Side-chain choices for an Fv against an Ekhidna receiver domain

This site posed a mixed chemical problem: acidic side chains, which are costly to strip of water, lay close to exposed hydrophobic ones, on a surface built largely from helix and loops. The target was a response regulator receiver domain-containing protein from Ekhidna, and the binder was an antibody Fv.

Target sequence: MSESKPSLIYLDDEEINLILFREMFKNDFDIFTTTSPHDAIDYVKSNNLDFILTDQLMPIMTGVEFLKELRDGEVAPDSMKVIISGFTQEGEVDSALETKLIDSFVSKPWSYQNLKELLLSRV

Starting Fv: VH: EVQLVQSGAEVKKPGSSVKVSCKASGGDFRSSAISWVRQAPGQGLEWMGVILPVNGTTNYAQKFQGRVTITADESTSTAYMELSSLRSEDTAVYYCARYDDTLTHSALAYWGQGTLVTVSS VL: NFMLTQPHSVSESPGKTVTISCTRSSGNFRRYYVQWYQQRPGSAPTTVIYEKNKRFSGVPDRFSGSIDSSSNSASLTISGLKTEDEADYYCQSRDSSSNRIVFGGGTKLTVL

This is the structural model for those sequences.
Amino acid sequence: MSESKPSLIYLDDEEINLILFREMFKNDFDIFTTTSPHDAIDYVKSNNLDFILTDQLMPIMTGVEFLKELRDGEVAPDSMKVIISGFTQEGEVDSALETKLIDSFVSKPWSYQNLKELLLSRV
Amino acid sequence: EVQLVQSGAEVKKPGSSVKVSCKASGGDFRSSAISWVRQAPGQGLEWMGVILPVNGTTNYAQKFQGRVTITADESTSTAYMELSSLRSEDTAVYYCARYDDTLTHSALAYWGQGTLVTVSS
Amino acid sequence: NFMLTQPHSVSESPGKTVTISCTRSSGNFRRYYVQWYQQRPGSAPTTVIYEKNKRFSGVPDRFSGSIDSSSNSASLTISGLKTEDEADYYCQSRDSSSNRIVFGGGTKLTVL
């Protein structure tokens, strides 16, 4: 077991996605998953994370809204922020890229290898 | 490439149980999600439940809670749906459907051919 | 708990455009993904649209999906109708608090 795996949180309101992500990437990262944006905010405040991954389309708040709350609270300024989403990019996500709210956008469906390479290229 | 092949049609008596199989080929069975959906004659689609073969996690529609059991066998890449205490209104075509093996939002991308279960006295 | 309501049937002539609606009874539909399935008689359903407006592999570009937040509805639009489009169409979404899936009642499209 490696002692120095990069750390990451994945926020998605679909529990199936969280289970599959954890099983897919458990050997690559130290992973926390949650369906709750409020629990995600609390976890990010209490833990030093390398990566913050979030789905965009969620019922309580969007991925952009979640990341804005972190930025406004000056939480995790050095973490890589990635939105993972399947909808056509317009407006909100494009603006988030332009303002550096997020570092990358990943469209669904994606491959294990491509997402792993994106994240590990930062490390 | 991903294919789901289901067991054949069955005729059952009220009060009995049925177990339908769904053999997957192509893709990664372990990291998939398999849903079961039924369709009574002339009616719409009705979701029954889902299994994640990776760890056996299941979730059932409230209507079928207590009557449905969904299982998976990784060694044969086969999912199963068992419905107990059958009634005539359980007469339907039963489909298995597979969630894409990427992080997509609940899309049932691949469907089995369907299994007709007829419940008659 | 929520319902997806679709018209029971729609009909239109070949070459024309039809729109099939799907109304969500509660929750803001723009905050949820929507899938659309086509089912021809005697066949299993196939995926047409996923995640609101993305066409599944092999689906012609005359099929499109959209969301109207003001009416809390999703729409499947088929332009240039062909007789092969005659089928039942189902919308689908999920319960926000679980991995549960909800289908609309289905719409029978007749191409006259």
């Amino acid at each position: 077991m490696s002692e120095s795996k990069p750390s990451l949180i994945y926020l998605d309101d679909e529990e199936i996605n969280l289970i599959l992500f954890r099983e897919m990437f458990k050997n690559d990262f130290d992973i926390f998953t949650t369906t709750s944006p409020h629990d995600a905010i609390d976890y990010v405040k209490s833990n030093n994370l390398d990566f913050i991954l979030t789905d965009q389309l969620m019922p309580i708040m969007t991925g952009v809204e979640f990341l804005k709350e972190l930025r406004d609270g000056e939480v995790a300024p050095d973490s890589m922020k990635v939105i993972i989403s399947g909808f056509t990019q317009e407006g909100e996500v494009d603006s988030a890229l332009e303002t550096k709210l997020i570092d990358s956008f990943v469209s669904k469906p994606w491959s294990y290898q491509n997402l792993k390479e994106l994240l590990l290229s930062r490390v | 490439e991903v294919q789901l092949v289901q067991s054949g049609a069955e005729v059952k008596k009220p009060g009995s149980s049925v177990k339908v199989s769904c053999k997957a080929s192509g893709g990664d069975f372990r990291s998939s999600a398999i849903s079961w959906v039924r369709q009574a004659p002339g009616q719409g689609l009705e979701w029954m439940g889902v299994i994640l073969p990776v760890n056996g996690t299941t979730n059932y529609a409230q209507k079928f809670q207590g009557r449905v059991t969904i299982t998976a066998d990784e060694s044969t890449s086969t999912a199963y749906m068992e419905l107990s205490s059958l009634r005539s209104e359980d007469t339907a075509v039963y489909y298995c459907a597979r969630y894409d093996d990427t992080l997509t939002h609940s899309a049932l991308a691949y469907w089995g051919q369907g299994t007709l279960v007829t419940v008659s006295s | 708990n929520f319902m997806l309501t679709q018209p029971h049937s729609v009909s239109e002539s070949p070459g024309k455009t039809v729109t099939i609606s799907c109304t969500r009874s509660s929750g803001n539909f723009r905050r949820y993904y929507v899938q659309w399935y086509q089912q021809r008689p005697g066949s299993a359903p196939t995926t047409v649209i996923y995640e609101k407006n993305k066409r599944f592999s092999g689906v012609p570009d005359r099929f499109s999906g959209s969301i109207d937040s003001s009416s809390n509805s999703a729409s499947l639009t088929i332009s240039g109708l062909k007789t092969e489009d005659e089928a039942d169409y189902y919308c689908q979404s999920r319960d926000s608090s679980s991995n549960r899936i909800v289908f609309g009642g289905g719409t029978k499209l007749t191409v006259l």

All structures and binding effects were computed rather than measured, with designs compared by a model's score for the interface. Numbering runs sequentially along each chain. Antibody residues are marked VH or VL, and unmarked residues belong to the target. Each variant was made from the best so far, called the working design.

Design 1. With VH p.Ser31Phe and VL p.Lys54Gln, the modelled interface improved greatly over the start. In CDR-H1, VH Ser31 had only grazed Leu20, whereas the phenylalanine lay against Glu23 and Met24. In CDR-L2, VL Lys54 had hydrogen-bonded to the Gly86 backbone, and the glutamine rested on Phe87 instead. Covering more of the target helix plausibly helped, but neither replacement was tested alone. This became the working design.

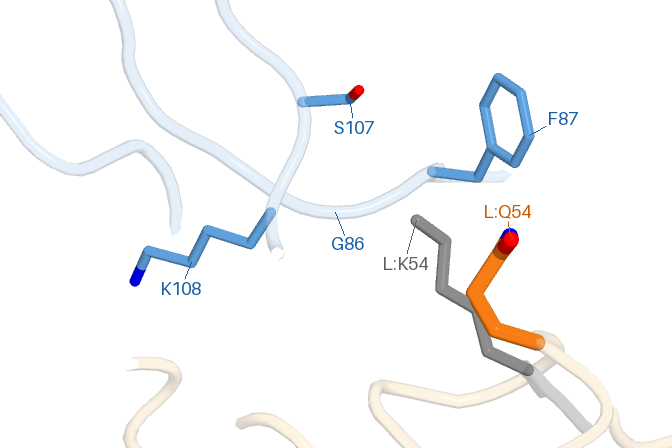
VL p.Lys54Gln near target Gly86, Phe87 and Lys108, with the old side chain gray, the new one orange and target residues blue. Throughout, dashed lines are the polar contacts of just the one model drawn; the text goes by what most predictions agree on, which may be fewer bonds.

Design 2. VH p.Phe31Tyr was predicted to be harmless, with no real benefit. Either ring contacted Glu23 and Met24, so the added hydroxyl apparently offered little. Elsewhere, VL Arg31 lost a hydrogen bond to the Ile60 backbone. The phenylalanine stayed.

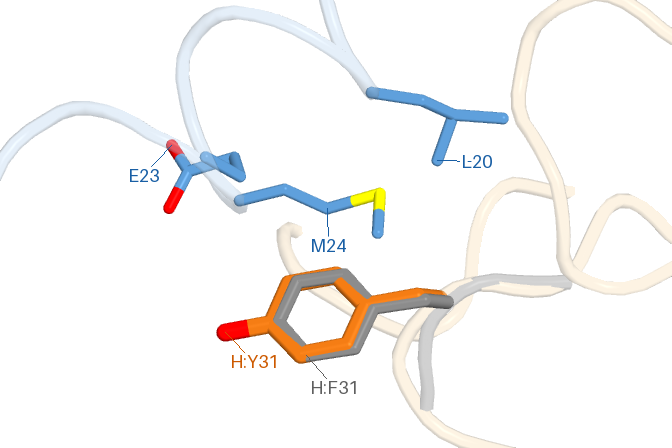
VH p.Phe31Tyr beside target Leu20, Glu23 and Met24.

Design 3. The combination of VH p.Asn55Phe and VL p.Gln54Val underperformed in silico. In CDR-H2, VH Asn55 had skimmed Ile19 and Glu23, and the new ring settled on Ile19. VL position 54 exchanged its contact with Phe87 for one with Gly86. New hydrogen bonds appeared elsewhere, so the contacts did not readily explain the decline. Both replacements were dropped.

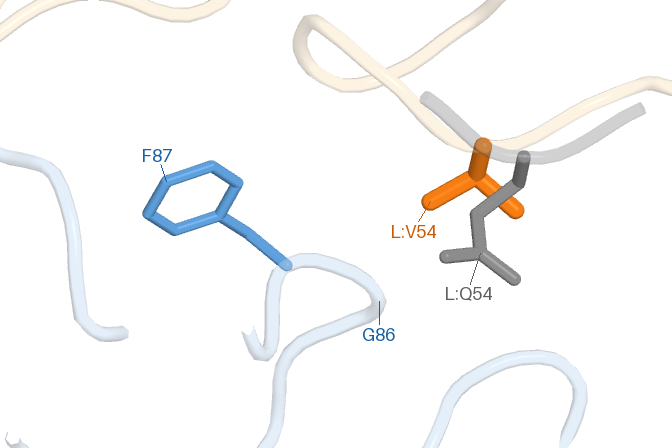
VL p.Gln54Val with target Gly86 and Phe87.

Design 4. VL p.Tyr33Asn, in CDR-L1, left the score about level. The asparagine still touched Leu57 but lacked the tyrosine's hydrogen bond to Asp55, and CDR-H3 lost some packing against Lys108 and Trp110. A new hydrogen bond from VL Ser96 to Asp13 may have compensated. The working design kept its tyrosine.

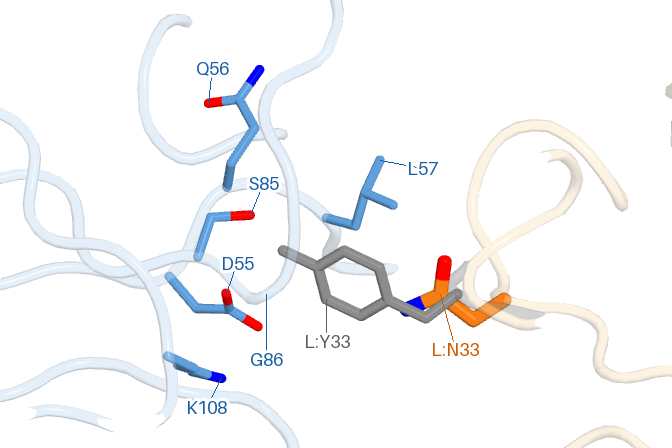
VL p.Tyr33Asn among target Asp55, Leu57, Ser85 and Lys108.

Design 5. An Fv carrying VL p.Tyr32Arg and VL p.Ser96Tyr was predicted to bind worse. VL Tyr32 had rested on Pro59, while the arginine found no stable partner. In CDR-L3, the new tyrosine turned the serine's glancing contacts into packing against Asp13 and Pro59, with a hydrogen bond to Asp13. Aromatic rings pair well with proline, so removing the original ring may have cost more than the new one supplied, although VH His105 also lost its bond to Asn17. Neither change was kept.

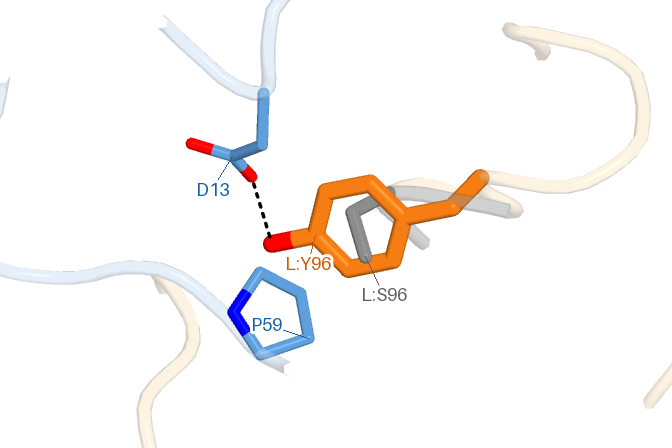
VL p.Ser96Tyr next to target Asp13 and Pro59.

Design 6. Together, VH p.Tyr99Ser and VL p.Glu51Asp made little difference in silico. VH Tyr99, in CDR-H3, had only brushed Ile16 in this model, so little was apparently sacrificed when serine made no lasting contact. The shorter acid at VL position 51 lost the hydrogen bond to the Gly86 backbone, perhaps offset by a new one between VL Gln54 and Thr88. The working design was unchanged.

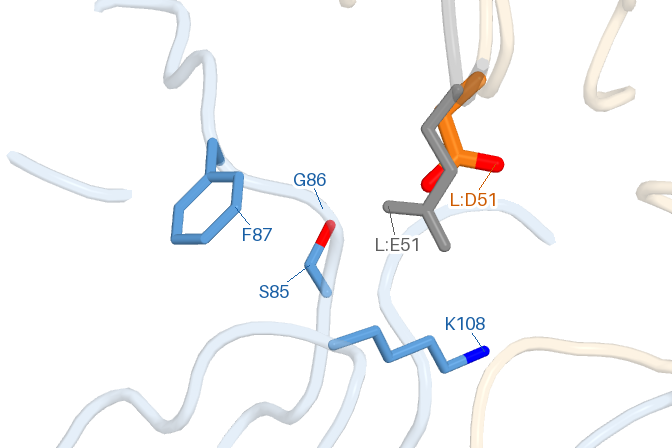
VL p.Glu51Asp near target Ser85, Gly86, Phe87 and Lys108.

Design 7. After VH p.Phe31Pro and VL p.Arg31Lys, the modelled interface deteriorated. Proline retained the contact with Glu23 but not with Met24. Lysine stayed against Pro59 but made neither the arginine's salt bridge to Glu65 nor its hydrogen bond to the Ile60 backbone. Either replacement could have been responsible, and salt bridges gained elsewhere did not rescue the pair, which was discarded.

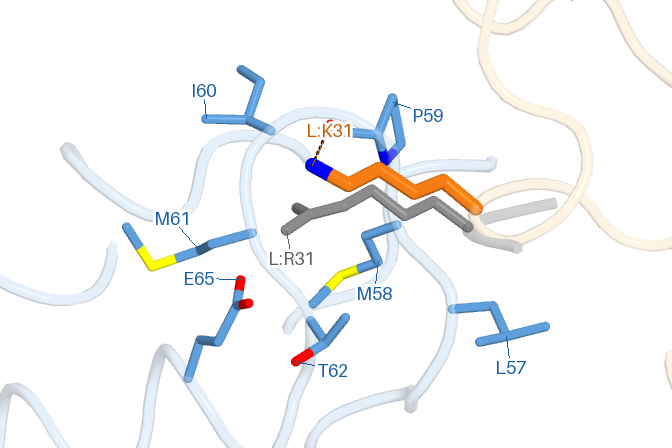
VL p.Arg31Lys with target Pro59, Ile60 and Glu65.

Design 8. VL p.Lys52Ser outperformed the working design in silico. The lysine had leaned on Leu57, whereas the serine met Phe87. VL Tyr33 gained packing against Phe87 and a hydrogen bond to the Leu57 backbone, and VL Arg30 formed a salt bridge with Glu65. Removing a long, flexible side chain from CDR-L2 probably let its neighbours fit the target loops more closely. The serine was carried forward.

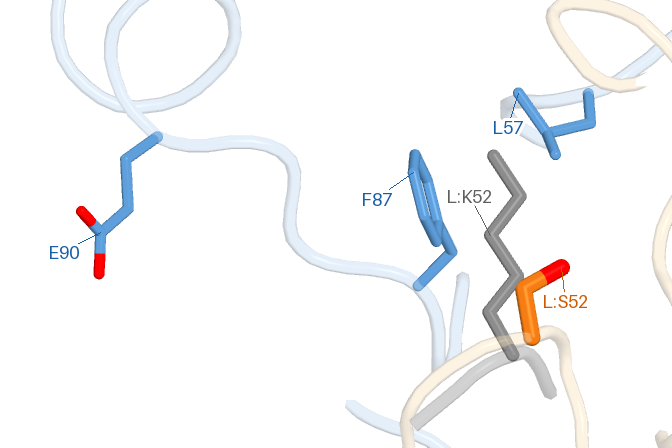
VL p.Lys52Ser beside target Leu57, Phe87 and Glu90.

Design 9. The CDR-H3 pair VH p.Tyr99Arg and VH p.Asp101Phe was superior by the score. Arginine preserved the tyrosine's contact with Ile16 while adding a salt bridge to Glu14 and a hydrogen bond to Asn17. The aspartate had hardly reached Met24, but phenylalanine nestled among Tyr10, Asn17, Leu20, Phe21 and Trp110. Next door, VH Thr102 gained a main-chain hydrogen bond with Trp110. Both charge pairing and the filling of a largely hydrophobic pocket plausibly contributed, though their shares were not separated. Both entered the working design.

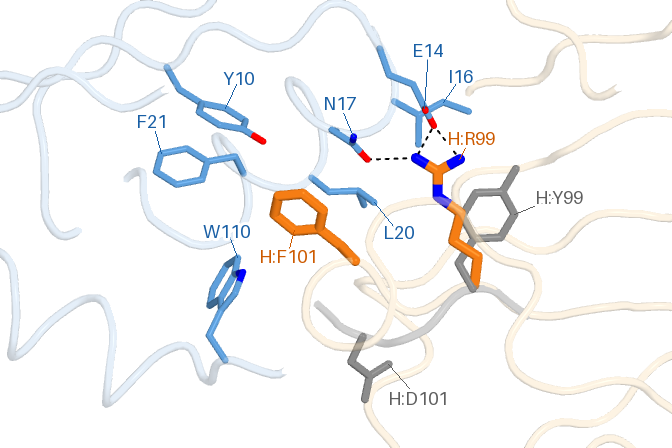
VH p.Tyr99Arg and VH p.Asp101Phe, with the old binder overlaid on the new pose, among target Tyr10, Glu14, Asn17, Phe21 and Trp110.

Design 10. Combining VH p.Phe31Tyr with VH p.Leu52Phe was predicted to be harmful. The tyrosine kept Glu23 and traded Met24 for Leu20. In CDR-H2, VH Leu52 had spanned Ile16, Ile19 and Leu20, but phenylalanine reached only Ile16. Since the tyrosine had been neutral in design 2, albeit in an earlier background, VH position 52 was the likelier cause. Neither replacement was retained.

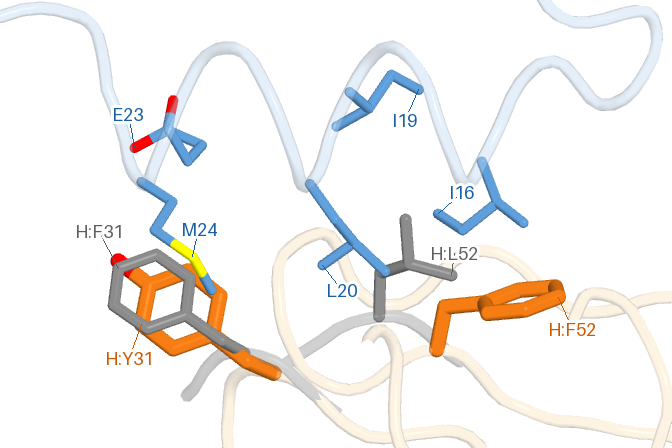
VH p.Phe31Tyr and VH p.Leu52Phe along target Ile16, Ile19, Leu20, Glu23 and Met24.

Design 11. With VL p.Arg31Asn, predicted binding was about the same. The Glu65 salt bridge and Ile60 hydrogen bond disappeared, but asparagine maintained the contacts with Met58 and Pro59 and added a hydrogen bond to the Met58 backbone. A positive charge therefore seemed dispensable here, perhaps because VL Arg30 also paired with Glu65. The arginine remained in the working design.

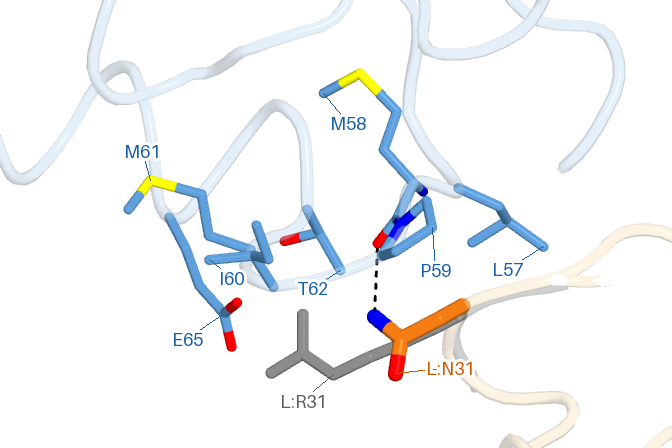
VL p.Arg31Asn near target Met58, Pro59, Ile60 and Glu65.

Design 12. VL p.Tyr33Leu plus VL p.Ser96Lys gave a design that was inferior by the score. VL Tyr33 had hydrogen-bonded to Asp55, Ser85 and the Leu57 backbone while lying against Asp55, Leu57 and Phe87. Leucine kept only the packing with Leu57. The lysine touched Pro59 but lost the serine's contact with Asp13, despite its complementary charge. Loss of the tyrosine's network was a plausible cause, though not isolated here, and the pair was set aside.

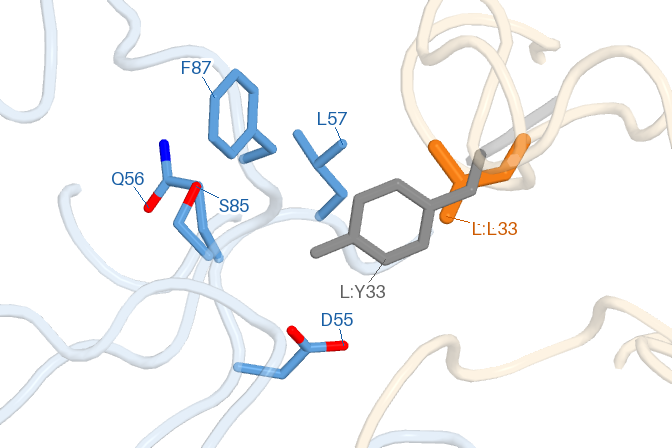
VL p.Tyr33Leu among target Asp55, Leu57, Ser85 and Phe87.

Design 13. VH p.Leu52Trp made the modelled interface deteriorate sharply. Like phenylalanine, tryptophan held on to Ile16 but lost Ile19 and Leu20. As in design 10, VH Val50 and VH Arg99 came away from Ile16, and VH Phe101 from Tyr10. A bulky, rigid ring probably kept the surrounding residues from seating against the helix. The leucine stayed.

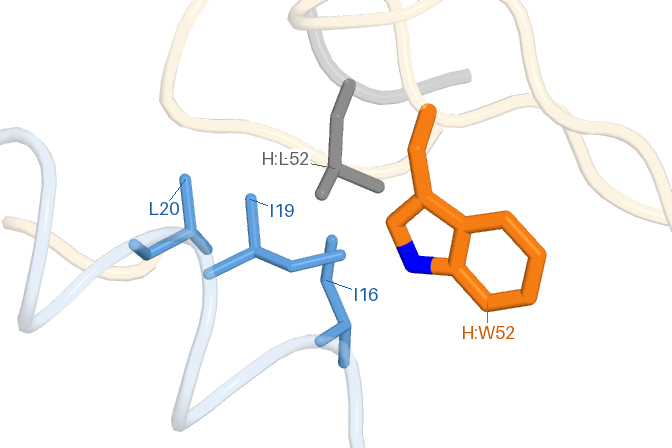
VH p.Leu52Trp beside target Ile16, Ile19 and Leu20.

Design 14. VL p.Tyr33Asn, repeated in the current background, underperformed in silico. Asparagine scarcely reached Leu57 and reproduced none of the tyrosine's hydrogen bonds, while some VH packing against Ile16 and Tyr10 also vanished. The same replacement had been neutral in design 4, when the tyrosine was not engaging Ser85, Phe87 or the Leu57 backbone, so there was presumably more to lose now. It was not adopted.

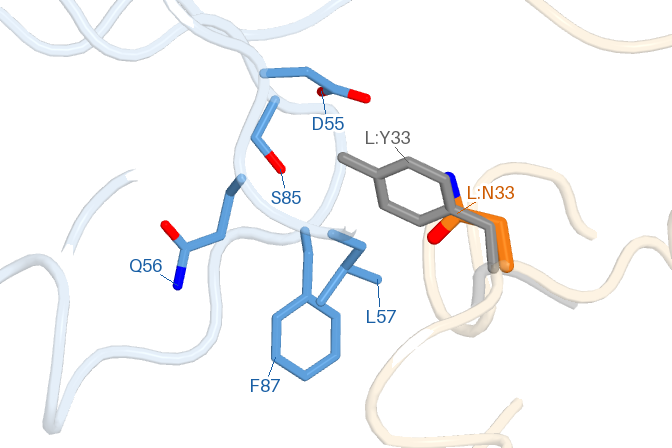
VL p.Tyr33Asn with target Asp55, Leu57, Ser85 and Phe87.

The best overall was design 9, which was predicted to bind far better than the start. It carried VH p.Ser31Phe, VH p.Tyr99Arg, VH p.Asp101Phe, VL p.Lys52Ser and VL p.Lys54Gln.

Final Fv: VH: EVQLVQSGAEVKKPGSSVKVSCKASGGDFRFSAISWVRQAPGQGLEWMGVILPVNGTTNYAQKFQGRVTITADESTSTAYMELSSLRSEDTAVYYCARRDFTLTHSALAYWGQGTLVTVSS VL: NFMLTQPHSVSESPGKTVTISCTRSSGNFRRYYVQWYQQRPGSAPTTVIYESNQRFSGVPDRFSGSIDSSSNSASLTISGLKTEDEADYYCQSRDSSSNRIVFGGGTKLTVL

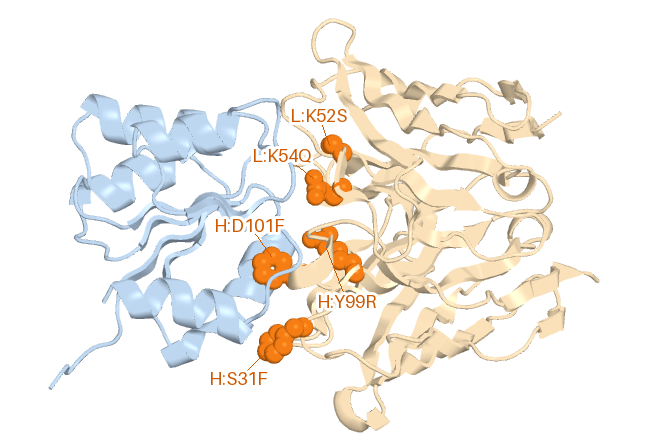
The final complex, with the target pale blue, the binder pale orange and side chains differing from the start as orange spheres.

On the target's helical face, the predictions favored hydrophobic side chains sized to their sites: an aromatic ring at VH 31 against Glu23 and Met24, leucine at VH 52 across Ile16, Ile19 and Leu20, and phenylalanine at VH 101 beside Phe21 and Trp110. Arginines at VH 99, VL 94 and VL 30 met the acidic Asp13, Glu14 and Glu65, although the VH 99 and VH 101 replacements were only assessed together and those VL arginines were never varied.

Along the target loops, the favored arrangement had tyrosine at VL 33 bonding to Asp55 and Ser85, a small serine at VL 52, a backbone-binding arginine or asparagine at VL 31, and probably a ring at VL 32 over Pro59. The predictions argued most clearly against large aromatics at VH 52, and against replacing VL Tyr33 once its hydrogen-bond network had formed.